Target, the Maintenance of Photosystem II under High light 2 C-terminal domain-containing protein from Lotharella (possibly one domain of it): MAEHYVVQAVGKLLEISEEMESENLSTATETLFKPGPNGWVTPLVQTLSEMSTTAEQRQSCAALEKSLFQMCNAAESKNIEGMRTAYSSIYSSLYNWAAKTELEGTVHKMLI
Starting binder, a nanobody: EVQLVESGGGLVEAGGSLRLSCVASGLTSSILSMAWFRQVPGQEREFVSHIFLDIPSTYYADSVKGRFTISRDNAKNAMYLQMNELKPDDTAVYYCAAARFLYRGITRPERYAFWGQGTQVTVSS

In silico complex, binder last:
Amino acid sequence: MAEHYVVQAVGKLLEISEEMESENLSTATETLFKPGPNGWVTPLVQTLSEMSTTAEQRQSCAALEKSLFQMCNAAESKNIEGMRTAYSSIYSSLYNWAAKTELEGTVHKMLI
Amino acid sequence: EVQLVESGGGLVEAGGSLRLSCVASGLTSSILSMAWFRQVPGQEREFVSHIFLDIPSTYYADSVKGRFTISRDNAKNAMYLQMNELKPDDTAVYYCAAARFLYRGITRPERYAFWGQGTQVTVSS
């Protein structure tokens, strides 16, 4: 269950990096939010929150949610530096949630 | 922009050790990760090691795993490569590189936006 959402999130971050390098802020915003009920962000945060079993995972999930909102706000205000900072925090929080689980190896292989 | 400056290269006997340093300056808050590459004249740059700056995740090429250790000191905006049990095949120019984002293929030089000038490491037999 969590594997699906973690893998999807890393894939979305990889898409967003390419869009940010081309300075395509509206496309990056659409990838991150995806308007309407088919967005990926809300189900990710909800699932990880529900599946958190340690204080460290709950803290990482809260940090992830905060960073995702910061990214969205930065994108809407066309704040490229804010987007870069939030991007790093999103990945760090997601990694820290998956750390010491089988998903850490999965995330690692997606970067190779 | 970001500027990267390597240091610590030199001549060392086989079996010896060296520690390379890379100091970043400029807009360093935009850097997600840093890496070491090396290059022998006439060959393409070869991946050596990679580190994320704010999580405990490191990667090594198989040829250096167990002998080299990458580390960072974020307060100094610095990355290090501790190279032990050096072999003549480790002779190369070593480059520091940095990336802003998460990319597939972290071993590929084209994924890195910023590069240092390189520092020569020569391992004598």
């Amino acid at each position: 269950m969590a594997e699906h959402y973690v893998v999807q999130a890393v894939g979305k971050l990889l898409e967003i990096s390419e869009e940010m390098e081309s300075e395509n802020l509206s496309t990056a915003t659409e990838t991150l939010f995806k308007p309407g009920p088919n967005g990926w962000v809300t189900p990710l945060v909800q699932t990880l929150s529900e599946m958190s079993t340690t204080a460290e995972q709950r803290q990482s999930c809260a940090a992830l949610e905060k960073s995702l909102f910061q990214m969205c706000n930065a994108a809407e205000s066309k704040n490229i530096e804010g987007m870069r900072t939030a991007y790093s925090s999103i990945y760090s929080s997601l990694y820290n949630w998956a750390a010491k689980t089988e998903l850490e190896g999965t995330v690692h292989k997606m970067l190779i | 922009e970001v500027q990267l400056v390597e240091s610590g290269g030199g001549l060392v006997e086989a079996g010896g050790s060296l520690r390379l340093s890379c100091v970043a300056s400029g807009l360093t808050s935009s850097i997600l990760s840093m890496a070491w590459f090396r290059q022998v004249p006439g060959q393409e740059r070869e991946f050596v090691s990679h580190i994320f700056l704010d999580i405990p995740s490191t990667y090594y090429a198989d040829s250096v795993k167990g002998r080299f250790t990458i580390s960072r000191d974020n307060a100094k905006n610095a990355m290090y490569l501790q190279m032990n049990e050096l072999k003549p095949d480790d002779t190369a120019v070593y480059y520091c590189a940095a990336a802003r984002f998460l990319y597939r293929g972290i071993t590929r030089p084209e994924r890195y936006a910023f590069w240092g000038q390189g520092t020569q490491v020569t391992v004598s037999s």

Residues are numbered sequentially along each chain as shown. The site lies mostly on the target's helices, with Ile112 in a loop. It mixes greasy and aromatic residues (Leu14, Met20, Tyr87, Tyr91, Tyr95, Leu111) with charged ones (Glu21, Glu81, Arg84). The binder meets it with all three of its variable loops, CDR1, CDR2 and CDR3, and CDR3 covers the most ground. Everything below is computed, not measured: structures and rankings alike come from a model's scoring of the interface. Each variant is compared with the parent sequence, the best design so far.

Problem: Two CDR3 mutations come together, leucine 102 to tyrosine and isoleucine 106 to threonine. Leu102 sits among the target's Leu14, Tyr87, Tyr91 and Leu111, and its backbone hydrogen-bonds to Ser17. Ile106 pairs backbone to backbone with the target's Leu111. How does the variant compare?

Solution: It ranks worse, so the parent sequence stays. The model gives no dependable view of the new contacts. A likely reason is that both mutations put a polar hydroxyl where the binder had a purely greasy side chain, though the two effects can't be separated.

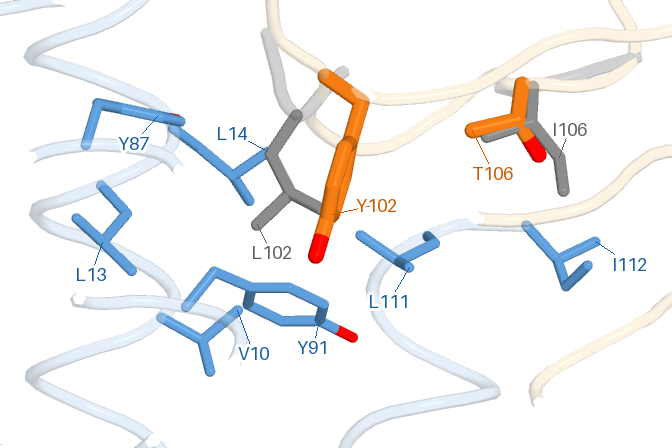
Leucine 102 to tyrosine and isoleucine 106 to threonine, laid onto the earlier design's pose, with the old side chains gray, the new ones orange and target residues including Leu14, Tyr87, Tyr91 and Leu111 blue. The close-ups each come from a single predicted structure, whose polar contacts are dashed; a bond that most other predictions lack is treated as absent in the text.

Problem: Next come isoleucine 55 to valine in CDR2 and phenylalanine 101 to arginine in CDR3. Ile55 rests against the target's Tyr91, Ser92 and Tyr95. Phe101 reaches Ser17, Met20, Glu21, Arg84 and Tyr87. What does the pair do?

Solution: The modelled interaction gets weaker, and the parent sequence is unchanged. The new contacts can't be placed with confidence. Arginine brings a positive charge close to the target's own Arg84, which may hurt, but valine is also smaller than isoleucine, and this variant doesn't say which change matters.

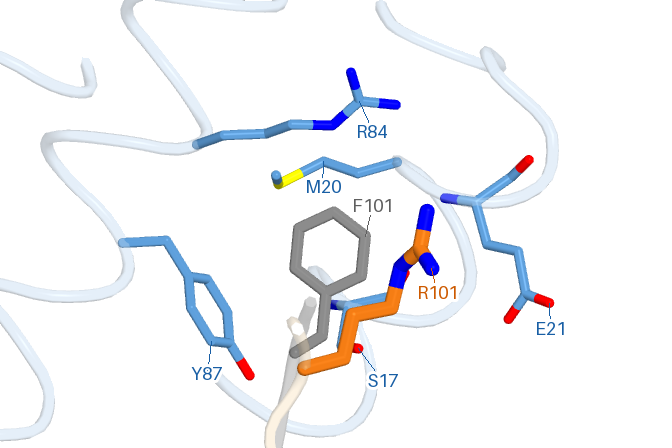
Phenylalanine 101 to arginine, with the target's Ser17, Met20, Glu21, Arg84 and Tyr87.

Problem: Tyrosine 103 to lysine is a single mutation in CDR3. Tyr103 lies against the target's Glu21 and hydrogen-bonds to it. Is lysine a good exchange?

Solution: The calculation favors it, and Lys103 joins the parent sequence. The hydrogen bond gives way to a salt bridge with Glu21. Opposite charges attract, which probably accounts for the predicted gain.

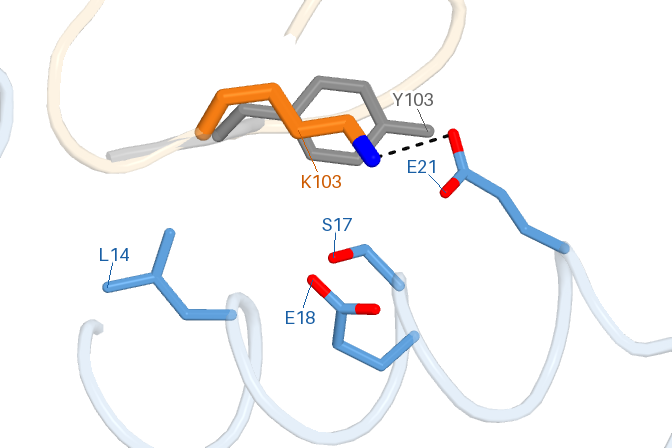
Tyrosine 103 to lysine, with the target's Leu14, Ser17, Glu18 and Glu21.

Problem: Glycine 105 to alanine adds one methyl group in CDR3. Gly105 has no side chain to offer, but its backbone hydrogen-bonds with the backbone of the target's Leu111. Does the methyl matter?

Solution: The mutation is predicted to be tolerated, with essentially no change in rank, so the parent sequence keeps glycine. Ala105 holds the same backbone bond, and the binder's Tyr59 gains a hydrogen bond to the backbone of the target's His108. A methyl is small, and the contact that counts here seems to belong to the backbone.

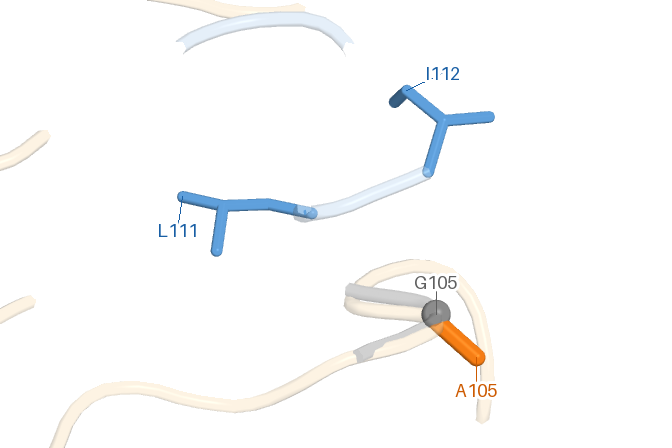
Glycine 105 to alanine, with the target's Leu111 and Ile112.

Problem: Arginine 100 to phenylalanine swaps a charged side chain for an aromatic one in CDR3. Arg100 lies against the target's Arg84, like charge beside like charge. What follows?

Solution: This variant ranks better, and Phe100 enters the parent sequence. The new ring still rests against Arg84. The likely benefit is that contact is kept while the repulsion between two positive charges goes away.

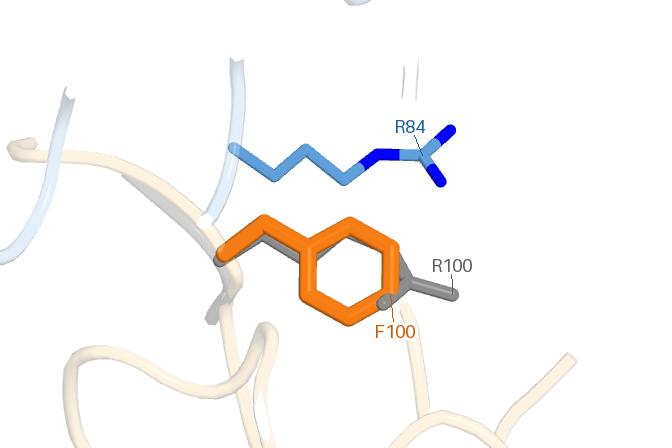
Arginine 100 to phenylalanine, with the target's Arg84.

Problem: Now phenylalanine 100 goes to arginine and lysine 103 to asparagine, both in CDR3. Phe100 covers the target's Arg84, and Lys103 holds a salt bridge with Glu21. How does the pair fare?

Solution: It is strongly disfavored by the calculation, and the parent sequence stands. The new contacts aren't reliably modelled. Arginine would bring back the like charge near Arg84, and neutral asparagine can't form a salt bridge. Either could contribute, and the variant doesn't divide the blame.

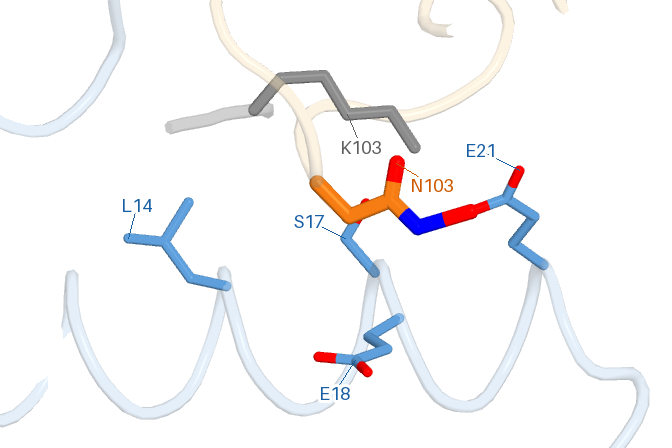
Lysine 103 to asparagine, with the target's Leu14, Ser17, Glu18 and Glu21.

Problem: Serine 30 to isoleucine moves to CDR1. Ser30 hydrogen-bonds to the target's Glu81 and touches Arg84. Can a larger, greasy side chain take over?

Solution: The mutation is predicted to be highly damaging, and serine stays in the parent sequence. No trustworthy contacts are available for Ile30. Its side chain can't hydrogen-bond, so a greasy group facing two charged residues is a plausible cause.

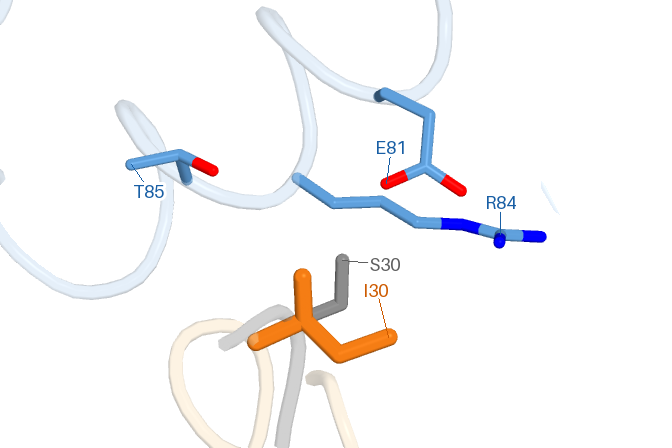
Serine 30 to isoleucine, with the target's Glu81, Arg84 and Thr85.

Problem: Two CDR2 mutations arrive together, phenylalanine 52 to tyrosine and aspartate 54 to asparagine. Phe52 lies against the target's Tyr91 and Leu111. Asp54 makes only marginal contact with Ser88 and Ser92. Is the pair an improvement?

Solution: The modelled interaction gets stronger, and both mutations pass into the parent sequence. Tyr52 keeps Tyr91 but no longer touches Leu111, while Asn54 hydrogen-bonds to Ser88. That new bond is a reasonable candidate for the gain, but the two mutations are never separated here.

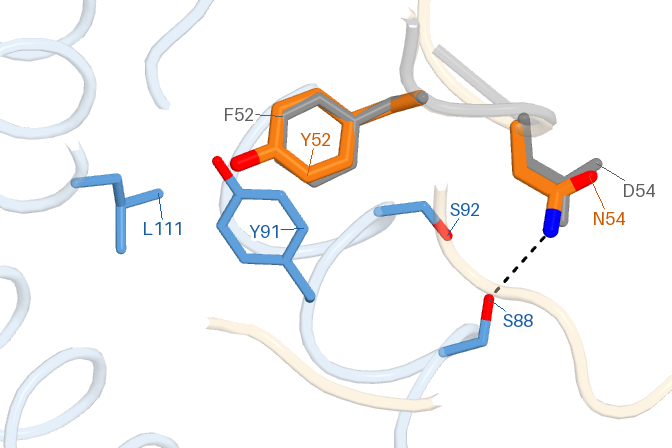
Phenylalanine 52 to tyrosine and aspartate 54 to asparagine, with the target's Ser88, Tyr91, Ser92 and Leu111.

Problem: Asparagine 54 to serine in CDR2 is joined by lysine 103 to methionine in CDR3. Asn54 hydrogen-bonds to the target's Ser88, and Lys103 forms the salt bridge with Glu21. What happens when both change?

Solution: The variant ranks far worse and the parent sequence is kept. The model offers no firm picture of either new side chain. Methionine has no charge to pair with Glu21, and serine is shorter than asparagine, so one loss or both may be at work.

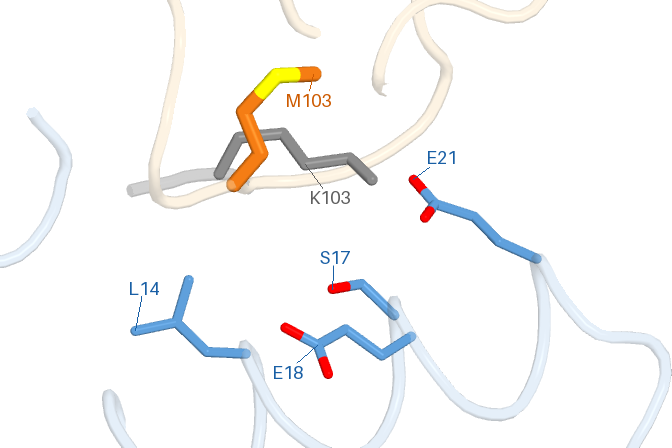
Lysine 103 to methionine, with the target's Leu14, Ser17, Glu18 and Glu21.

Problem: Tyrosine 52 to histidine in CDR2 comes with phenylalanine 100 to methionine in CDR3. Tyr52 rests on the target's Tyr91, and Phe100 on Arg84. Do the replacements serve as well?

Solution: They don't: the modelled interaction becomes much weaker, and the parent sequence carries on as before. The new contacts are too uncertain to describe. Both positions lose a larger aromatic side chain, one to a smaller ring and one to a flexible chain, which may explain the drop without showing which matters more.

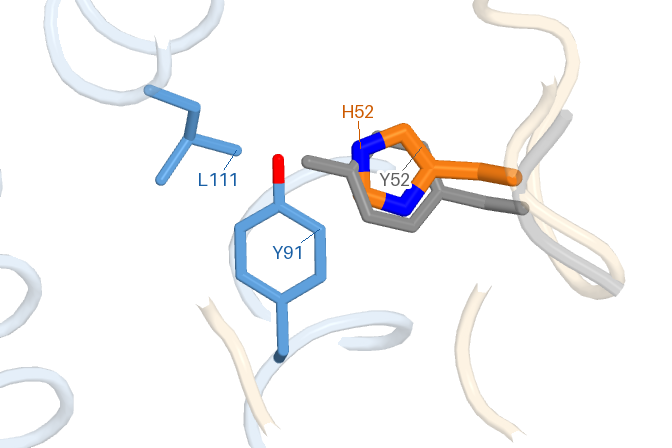
Tyrosine 52 to histidine, with the target's Tyr91 and Leu111.

Problem: Phenylalanine 100 to serine tests that CDR3 position alone. Phe100 lies against the target's Arg84. Can a small polar residue stand in?

Solution: The calculation disfavors it heavily, so phenylalanine remains in the parent sequence. Serine's contacts aren't resolved with confidence, but it is probably too small to cover Arg84 as the ring does. With nothing else altered, the predicted loss belongs to this position.

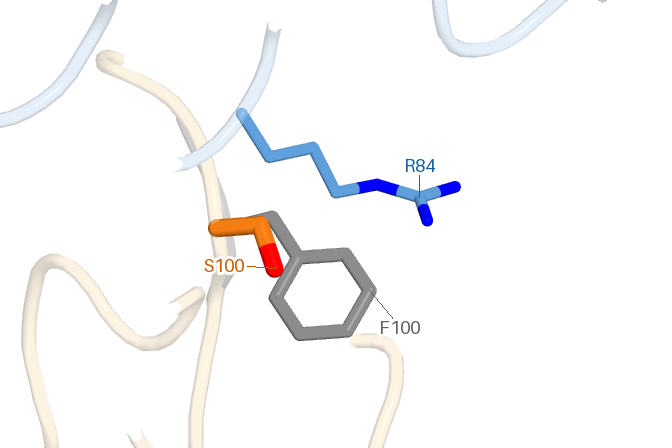
Phenylalanine 100 to serine, with the target's Arg84.

Problem: Alanine 99 to asparagine and alanine 113 to serine sit at either end of CDR3. Neither alanine has a steady contact with the target. Can changes here count for anything?

Solution: The pair is predicted to be advantageous, and both mutations are taken into the parent sequence. Ser113 hydrogen-bonds to the target's Glu21, while Asn99 still has no steady contact. The backbone of the binder's Leu102 also gains a hydrogen bond to Tyr87. Serine's polar group beside a charged residue is the more visible reason, but asparagine's share is unknown.

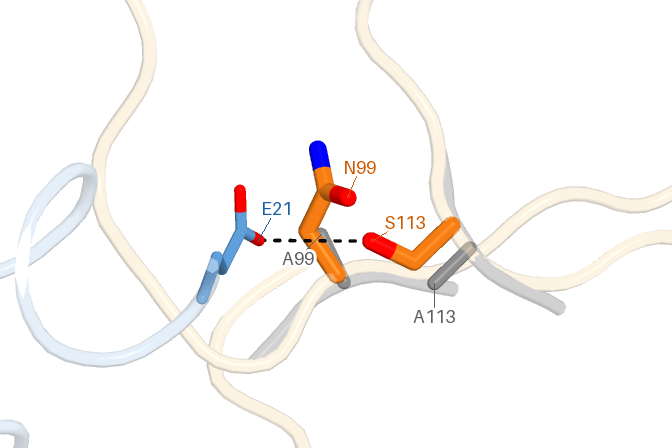
Alanine 113 to serine and alanine 99 to asparagine, with the target's Glu21.

Problem: Tyrosine 52 to tryptophan enlarges the aromatic side chain in CDR2. Tyr52 rests on the target's Tyr91. Does a bigger ring system help?

Solution: The variant ranks worse, and tyrosine stays in the parent sequence. Yet Trp52 touches both Tyr91 and Leu111, and the binder's Ile106 also gains contact with Leu111. The contacts don't explain this result; more of them simply isn't predicted to mean better binding.

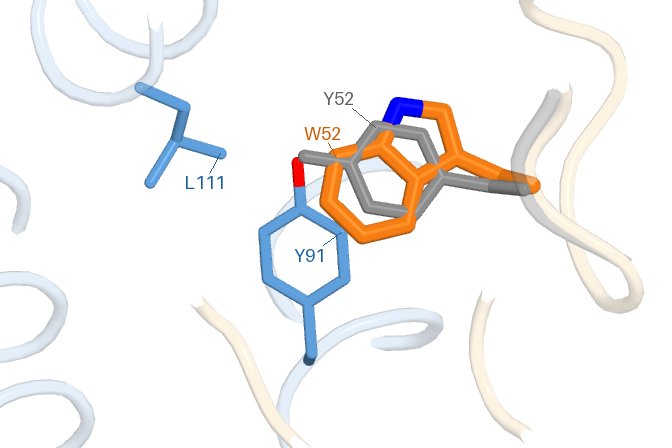
Tyrosine 52 to tryptophan, with the target's Tyr91 and Leu111.

Problem: Leucine 32 to tyrosine places an aromatic ring in CDR1. Leu32 lies against the target's Ser88. What does the ring bring?

Solution: It is predicted to be severely damaging, and the parent sequence keeps leucine. Tyr32 touches Ser88 and Tyr91, Leu102 gains Leu14, and the binder's Arg111 forms a salt bridge with the target's Glu18. Against that, Tyr52 loses Tyr91, and Leu102 loses Leu13 and its backbone hydrogen bond to Tyr87. The bulkier ring perhaps disturbs neighbors that were already well placed.

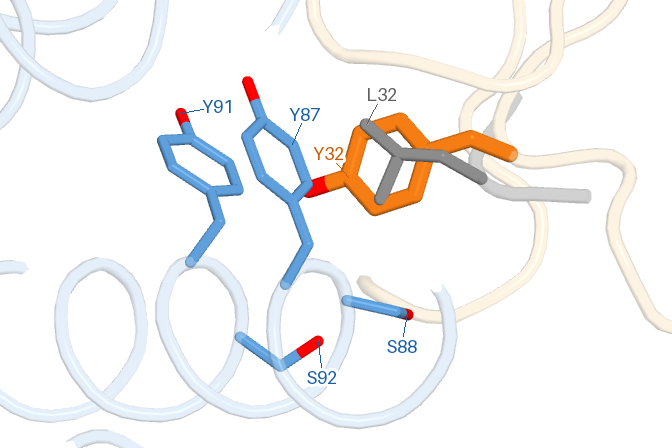
Leucine 32 to tyrosine, with the target's Tyr87, Ser88, Tyr91 and Ser92.

Problem: Serine 57 to threonine in CDR2 is paired with arginine 104 to phenylalanine in CDR3. Ser57 touches the target's Tyr95. Arg104 lies against Leu14 and hydrogen-bonds to the backbone of Met110. Where does this variant land?

Solution: Far below the parent sequence, which is retained; the modelled interaction is much weaker. Thr57 hydrogen-bonds to Tyr95 and touches His108. Phe104 keeps Leu14 but not the bond to Met110. Elsewhere Asn54 gains a hydrogen bond to the backbone of Ser88 and Tyr59 one to His108, while Leu102 loses its backbone bond to Tyr87. Such a mixed tally doesn't account for so large a drop, or show which mutation causes it.

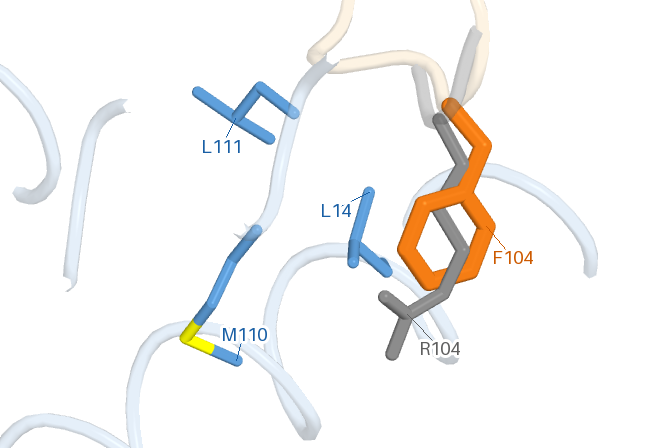
Arginine 104 to phenylalanine, with the target's Leu14, Met110 and Leu111.

Problem: Phenylalanine 101 to isoleucine and isoleucine 106 to valine keep two CDR3 positions greasy. Phe101 touches the target's Ser17, Met20, Glu21, Arg84 and Tyr87. Ile106 pairs with the backbone of Leu111 and rests on Ile112. Is greasy character enough?

Solution: Apparently not: the pair ranks far worse, and the parent sequence holds. The new contacts are not confidently modelled. Isoleucine lacks the aromatic ring that spans five target residues, a likely factor, though valine's part can't be excluded.

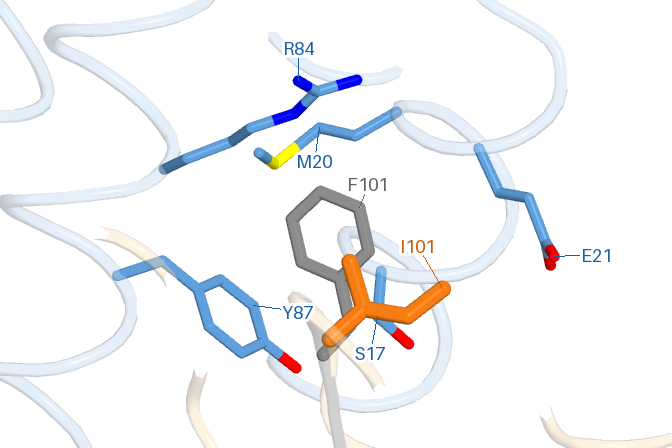
Phenylalanine 101 to isoleucine, with the target's Ser17, Met20, Glu21, Arg84 and Tyr87.

Problem: Arginine 104 to lysine keeps the positive charge in CDR3. Arg104 lies against the target's Leu14 and hydrogen-bonds to the backbone of Met110. Will lysine do?

Solution: It is predicted to be tolerated, ranking about level, and the parent sequence keeps arginine. Lys104 still rests against Leu14 but lacks the bond to Met110. That bond therefore seems dispensable in the model, perhaps because charge and contact with Leu14 both persist.

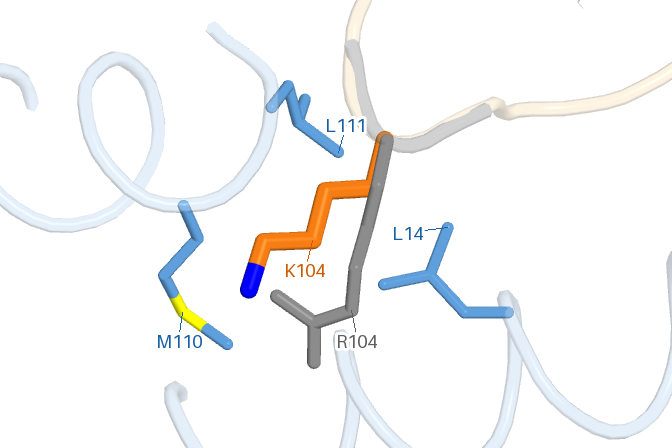
Arginine 104 to lysine, with the target's Leu14, Met110 and Leu111.

Problem: Phenylalanine 101 to arginine returns, this time alone. Phe101 still touches the target's Ser17, Met20, Glu21, Arg84 and Tyr87. Could arginine make up for the ring by pairing with Glu21?

Solution: The calculation strongly disfavors it, and phenylalanine stays. Arg101 does form a salt bridge with Glu21 and a hydrogen bond to the backbone of Ser17, but it loses Met20 and puts like charge near Arg84. Farther off, Ser57 loses Tyr95, and the backbone bonds from Leu102 to Tyr87 and from Ile106 to Leu111 disappear. The repulsion and the lost greasy contact probably outweigh the new salt bridge.

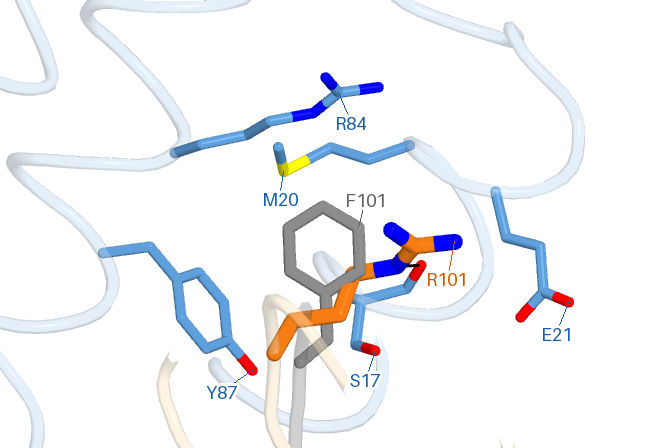
Phenylalanine 101 to arginine, with the target's Ser17, Met20, Glu21, Arg84 and Tyr87.

The best design overall carries Tyr52, Asn54, Asn99, Phe100, Lys103 and Ser113, and ranks far better than the start: EVQLVESGGGLVEAGGSLRLSCVASGLTSSILSMAWFRQVPGQEREFVSHIYLNIPSTYYADSVKGRFTISRDNAKNAMYLQMNELKPDDTAVYYCAANFFLKRGITRPERYSFWGQGTQVTVSS

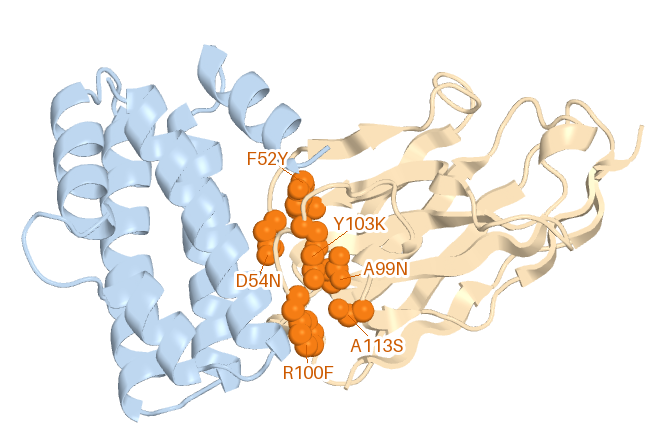
The whole final complex, with the target pale blue, the binder pale orange and the side chains that differ from the start as orange spheres.

What does this target want from a binder? The predictions favor an aromatic anchor at 101, where phenylalanine spans Ser17 to Tyr87; arginine alone fails there, and isoleucine fails in company. They also favor phenylalanine at 100 against Arg84, over arginine or serine. Near Glu21, lysine at 103 is preferred to tyrosine, and neutral replacements rank far worse, though only alongside other mutations. Serine at 113 may add a hydrogen bond to the same glutamate, with asparagine 99's role unresolved.

In CDR1, the model prefers a small polar serine at 30, near Glu81 and Arg84, and a compact leucine at 32. In CDR2, tyrosine at 52 with asparagine at 54 does well as a pair, and tryptophan at 52 does not improve on it. Leu102 and Ile106 look best left greasy, but they were changed only in pairs. There is freedom at 104, where arginine and lysine rank alike, and at 105, where glycine and alanine do. The things to avoid are extra positive charge beside Arg84, loss of the aromatic rings at 100 and 101, and the assumption that a larger side chain or a longer list of contacts means stronger predicted binding.